Biochemist: This site mixes exposed hydrocarbon with charged side chains, so a binder has to cover greasy patches without stranding a charge away from water. The target is a HipA N-terminal subdomain 1 domain-containing protein from Betaproteobacteria.

Target: MTQHYYPTEHQGKPATIMMGWDRPLQGFFMVIEDGQNRGKYIYSNLDDPELIQFGGLPPCLDPFLAKLEALGLSVPDVMLDAIELDAALNEGNRRVEYNRDGSVKPQENKSAGR

Starting minibinder: DEDEEERRKWKAEKTKEYDEKTEEFIEALQEYGFGSEVAKEKWKEFLEFMRDIWDDLPDDDFDF

In silico complex, binder last:
Amino acid sequence: MTQHYYPTEHQGKPATIMMGWDRPLQGFFMVIEDGQNRGKYIYSNLDDPELIQFGGLPPCLDPFLAKLEALGLSVPDVMLDAIELDAALNEGNRRVEYNRDGSVKPQENKSAGR
Amino acid sequence: DEDEEERRKWKAEKTKEYDEKTEEFIEALQEYGFGSEVAKEKWKEFLEFMRDIWDDLPDDDFDF
């Protein structure tokens, strides 16, 4: 899977949005972690009944963009473009970490950034 | 060449583990259903597996 991490705030508390493409399952995913509790989800694609027909991994980002808007959250456009590119290239392994301003943190992704 | 062979073995092991976790998640969805605690736990285990192995990946192009 590809993994894109964006730091944000939800209800005045730190949170992390993680989104990506999963090649074996051929779908997108999103989780939003509580910034104080790794592995504790404010939102998971597996908890979203709107995604039941996709097994939690829809073939487009639109459901996740709608969920983010409903939560008062957003991600950088460059992050969305990169995730769409992961799907278009059918990437198997990539990790990107973003700063709050939308810039990519200075850590190279070996499978995608060459 | 010894380092290259060890990387190939490590890659094969991680690819197998990845395939096993994908299969476990699919089986949990089929057996217990979408939104079940088992399926959600398998998904969480899958995400943590990928997050944990990343620190060990920098020498290889993985193709999961």

Structural biologist: The binder meets it with two helices and their adjoining loops. Every structure and binding effect here is a computer prediction, not a measurement. Each variant is compared with the parent, the best design up to that point.

Biochemist: What does K44T/L47R/D63E do?

Structural biologist: Predicted affinity is far lower, and no reliable pose emerges. In the parent's second helix, Leu47 sits against target Met1, Met18, Phe29 and Val31, while Lys44 hydrogen-bonds to the backbone of target Gly39. Arginine probably brings charge into that greasy patch, though the shortened residue 44 and altered tail may contribute.

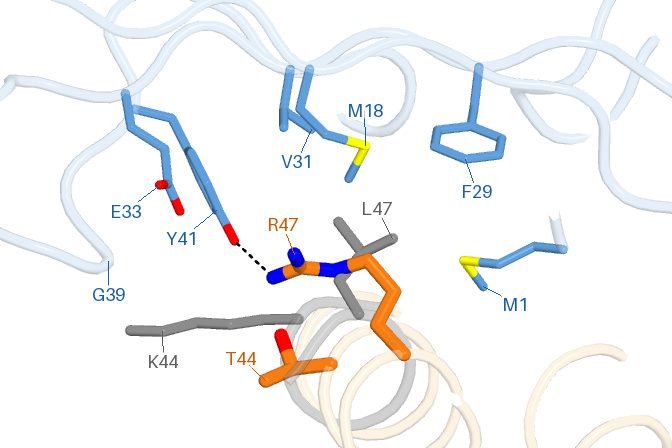
L47R and K44T near target Met18, Phe29, Val31 and Gly39, with old side chains gray, new ones orange and target residues blue. Each close-up shows one of several predicted models, with close polar atoms joined by dashes; the description keeps to bonds found in a majority of the models.

Biochemist: And F34Y/D63I?

Structural biologist: Predicted binding is weaker. Tyr34, in the loop between the helices, keeps phenylalanine's contacts with target Leu46, Leu51 and Ile52 and adds hydrogen bonds to the target backbone. Ile63, however, loses the tail's salt bridge to target Arg23, which may outweigh them.

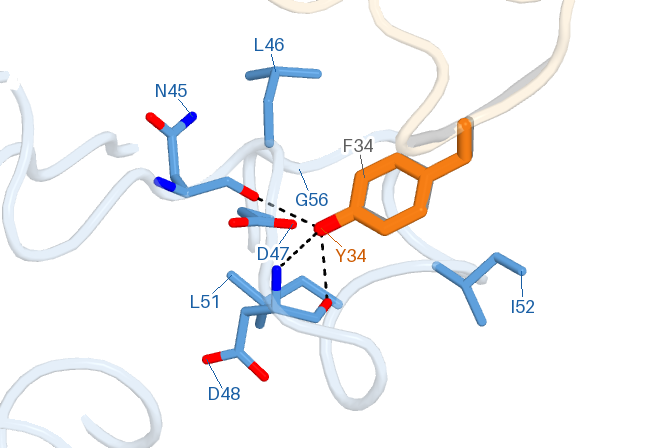
F34Y beside target Asn45, Leu46, Asp48, Leu51 and Ile52.

Biochemist: How about T22N/W43S/D61W?

Structural biologist: It is far inferior by the score, with no trustworthy pose. The parent's Trp43, on the second helix, covers target Met1, Phe29, Leu46 and Leu57 and hydrogen-bonds to Asn45. Serine cannot fill that space, a likely cause, although binder Thr22's contact with target Leu25 is also at stake.

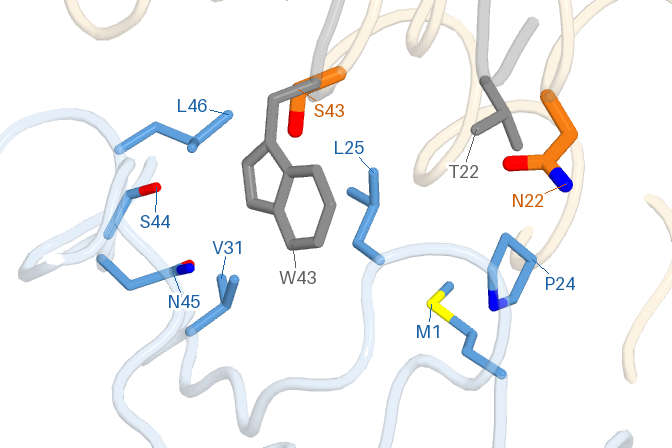
W43S and T22N near target Leu25, Asn45 and Leu46.

Biochemist: What about F25W/K40Q?

Structural biologist: Predicted affinity is much lower, and the placement is uncertain. Binder Phe25, on the first helix, nestles among target Leu25, Leu46 and Leu57, where tryptophan may be too bulky. Glutamine also cannot reproduce Lys40's salt bridge to target Asp47.

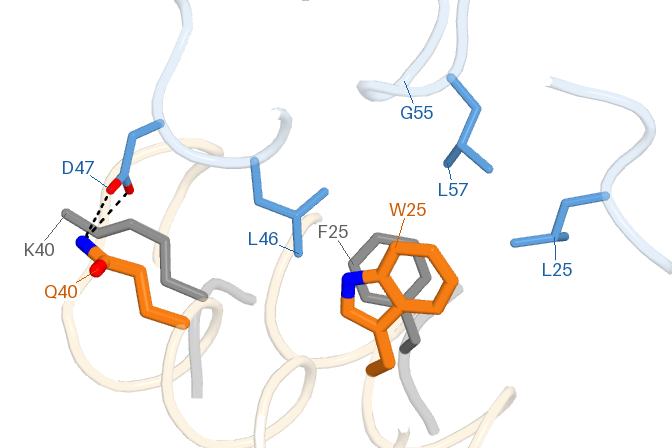
F25W and K40Q near target Leu25, Leu46, Asp47 and Leu57.

Biochemist: And T22Q/W43Q/K44N?

Structural biologist: Predicted binding is far weaker, again without a dependable pose. Glutamine is longer than serine but still lacks Trp43's broad, flat face. Asparagine at binder position 44 may also fall short of target Gly39 and Tyr41, which lysine reaches.

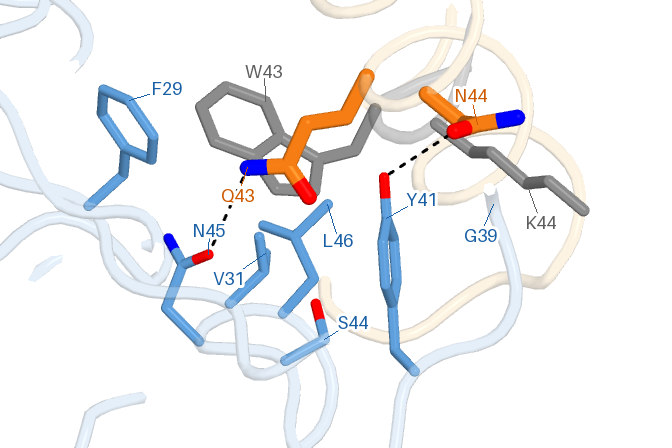
W43Q and K44N near target Phe29, Gly39, Tyr41 and Asn45.

Biochemist: What comes of D59T/F62L?

Structural biologist: Predicted affinity is higher, making this the parent. Both tail positions previously only grazed the target; now each forms a backbone-mediated hydrogen bond with target Asn93. Binder Leu47 gains one with target Gln3, while Phe64 loses one with target Arg23. The benefit plausibly comes from reseating the tail.

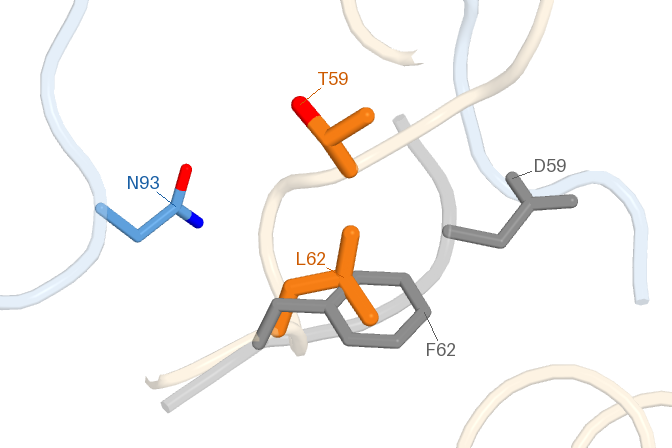
D59T and F62L near target Asn93, with the old binder overlaid on the new pose.

Biochemist: And K16R/D19Y?

Structural biologist: Predicted affinity is essentially unchanged, so neither substitution is kept. On the binder's first helix, Arg16 makes no lasting contact, like the lysine before it, and Tyr19 only brushes target Pro24.

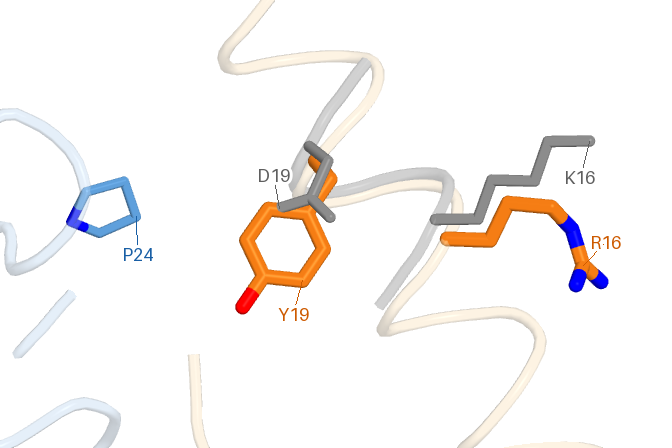
D19Y and K16R, with target Pro24.

Biochemist: What does F34H/W54Y give?

Structural biologist: A variant far inferior by the score. His34 hydrogen-bonds to the backbone of target Leu46 but loses Asp48 and Gly56. At the end of the second helix, Trp54 spanned target Met1 to Gln3 and Asn93 to Arg95; tyrosine retains only Arg95. Reduced coverage at both sites probably matters.

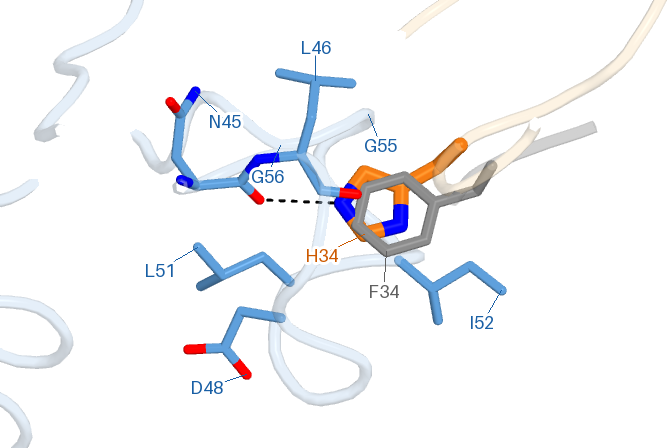
F34H beside target Leu46, Asp48, Leu51, Ile52 and Gly56.

Biochemist: How does D19Y/D56A fare?

Structural biologist: Predicted binding is stronger, and both substitutions carry forward. Neither aspartate had a steady contact. Tyr19 now rests on target Pro24, a favorable pairing of rings, while Ala56 skims target Lys110. Since D19Y brought no gain alongside K16R, tyrosine cannot take sole credit.

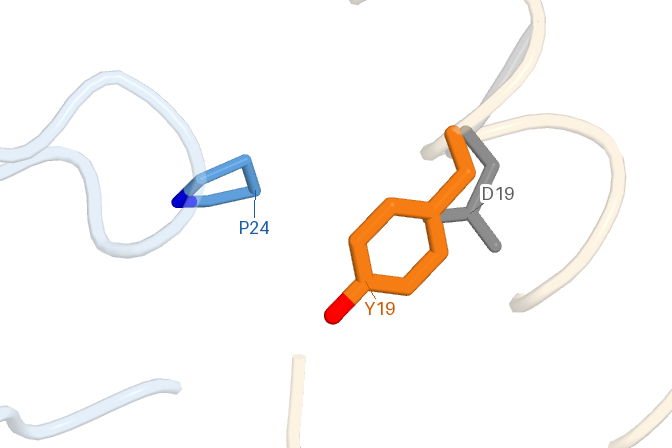
D19Y beside target Pro24.

Biochemist: And K16R/W54D?

Structural biologist: Predicted affinity is far lower. Binder Asp54 hydrogen-bonds to target Gln3 and touches Arg95, but gives up tryptophan's contacts with Met1, Thr2, Asn93 and Arg94. Binder Arg16 still makes no steady contact, so the missing ring is the likelier cause.

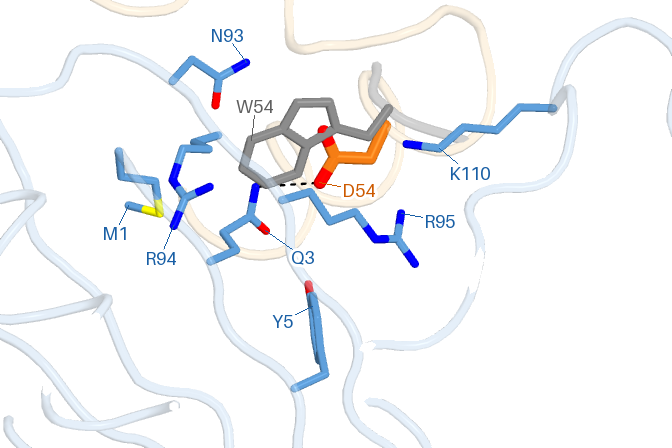
W54D near target Met1, Gln3, Asn93, Arg94 and Arg95.

Biochemist: What about F34N/L47W?

Structural biologist: Predicted binding is much weaker, with no credible pose. Asparagine offers little to the target leucines and isoleucine around binder position 34, while tryptophan may overfill Leu47's niche. Either could be responsible.

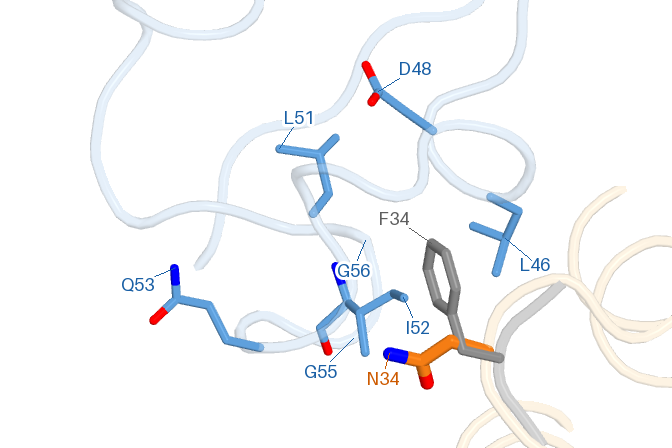
F34N near target Leu46, Leu51 and Ile52, with the variant overlaid on the earlier pose.

Biochemist: And L47S/L62Y?

Structural biologist: By the score it is greatly inferior, and its pose is unreliable. Serine would leave target Met18, Phe29 and Val31 poorly covered, while Tyr62 could disturb the tail. With the arginine and tryptophan variants, this suggests binder position 47 needs a medium-sized hydrophobe.

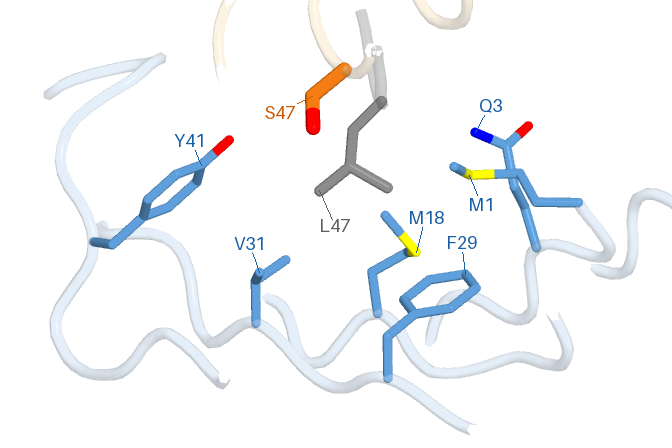
L47S near target Met1, Met18, Phe29 and Val31.

Biochemist: What happens with K11A/F46L/W54D?

Structural biologist: Predicted affinity is lower. Binder Asp54 keeps only target Arg95, and the new Leu46, on the second helix, loses phenylalanine's contacts with target Met1 and Asp22. Binder position 11 stays off the interface, so lost packing seems the better explanation.

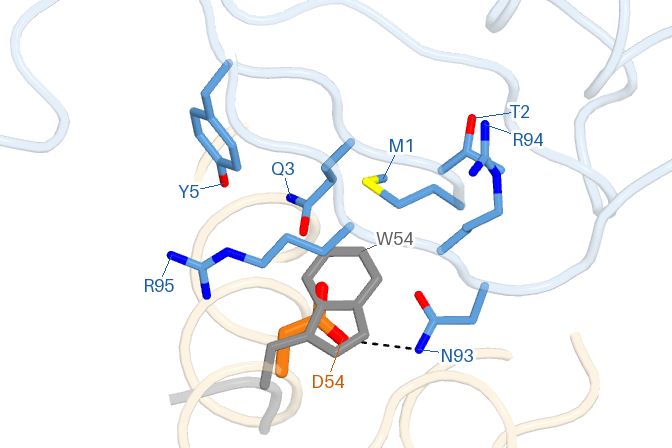
W54D near target Thr2, Gln3, Asn93, Arg94 and Arg95.

Biochemist: And I26V/F46L/L57G?

Structural biologist: This one is superior by the score and becomes the parent. Binder Leu46 holds target Met1 this time, though not Asp22. Val26 loosens the contact with target Leu25, and Gly57 gives up a faint one with target Lys110. These losses do not explain the gain. Glycine may let the tail settle, since binder Phe64 gains a backbone-to-backbone hydrogen bond with target Met1.

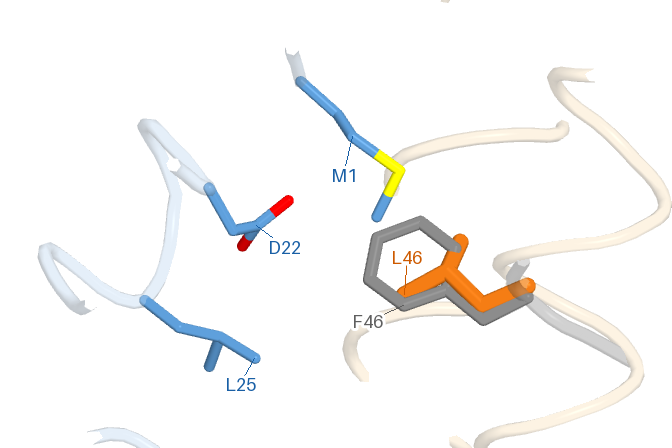
F46L near target Met1, Asp22 and Leu25.

Biochemist: What about W54D/D61Y?

Structural biologist: Predicted binding is weaker. Binder Asp54 keeps a hydrogen bond to target Asn93 and contact with Arg95, but loses Thr2, Gln3 and Arg94. Binder Tyr61, like the aspartate it replaces, finds no steady partner. Apparently, nearby arginines do not make a carboxylate a substitute for tryptophan.

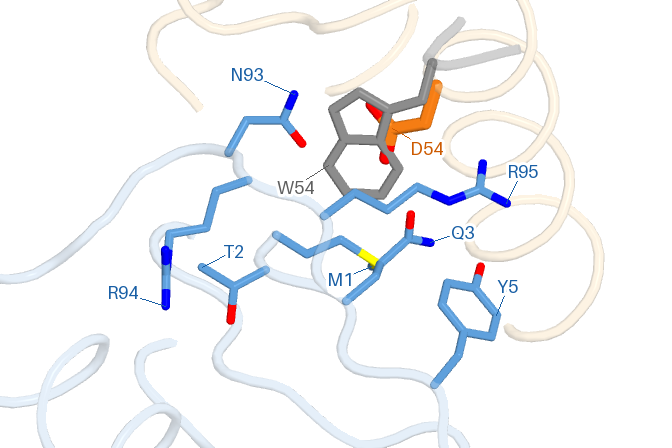
W54D beside target Thr2, Gln3, Asn93, Arg94 and Arg95.

Biochemist: And D1N/I53V?

Structural biologist: Predicted affinity is about the same, so the parent stays. Neither binder position engages the target before or after. Binder Phe64's hydrogen bond to target Met1 disappears at no clear cost, which cautions against crediting it for the earlier gain.

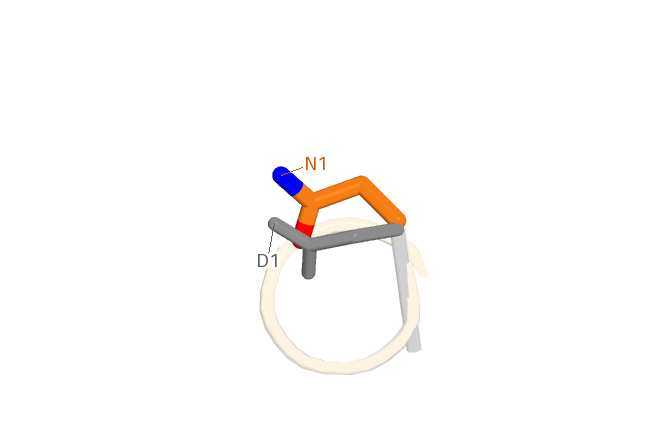
D1N, with no target residue near enough to draw.

Biochemist: What does F25Y/F34R do?

Structural biologist: Predicted affinity is far lower, and no convincing pose is found. Both binder phenylalanines lie against target leucines. Adding a hydroxyl at one and a charge at the other probably buries polar groups without suitable partners.

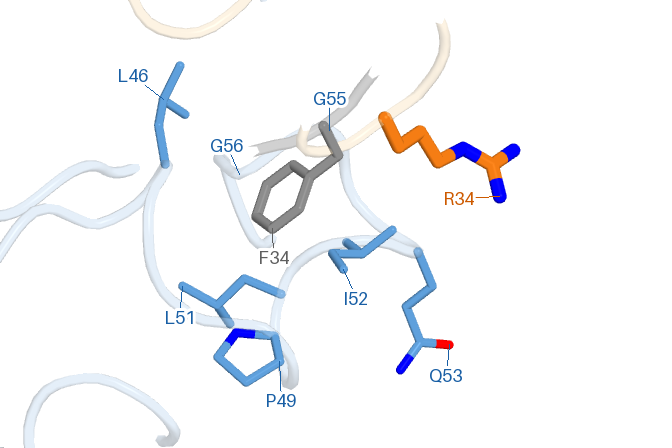
F34R near target Leu46, Leu51, Ile52 and Gly55.

Biochemist: Which design comes out best?

Structural biologist: The one carrying D19Y/I26V/F46L/D56A/L57G/D59T/F62L. Its predicted binding is far stronger than the starting design's, and its interface is modelled with confidence.

Final sequence: DEDEEERRKWKAEKTKEYYEKTEEFVEALQEYGFGSEVAKEKWKELLEFMRDIWDAGPTDDLDF

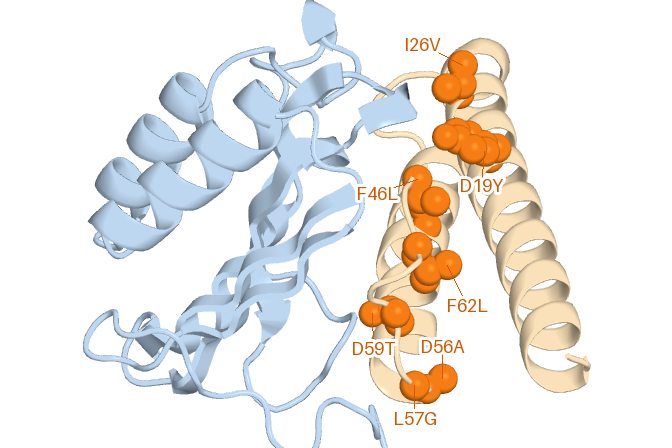
The final complex, with the target pale blue, the binder pale orange and side chains differing from the start as orange spheres.

Biochemist: So what does this target want?

Structural biologist: The predictions favor a close-fitting hydrophobic core on the binder: Phe25 and Phe34 against the target's leucine-rich surface, Trp43 over target Phe29 and Leu46, and Leu47 against target Met18 and Val31. Trp54 supplies a broad ring across target Thr2, Gln3, Arg94 and Arg95.

Around that core, the best design keeps complementary charges, with binder Lys40 facing target Asp47 and binder Asp63 facing target Arg23, plus Lys44's long reach to the target backbone. It also has Tyr19 on target Pro24 and a tail hydrogen-bonded to target Asn93.

The predictions argue against shrinking the tryptophans, putting polar or charged groups into the core, or enlarging Phe25 and Leu47. Because the substitutions come in groups, these preferences are inferences, firmest where different variants agree, as at binder positions 34, 43, 47 and 54.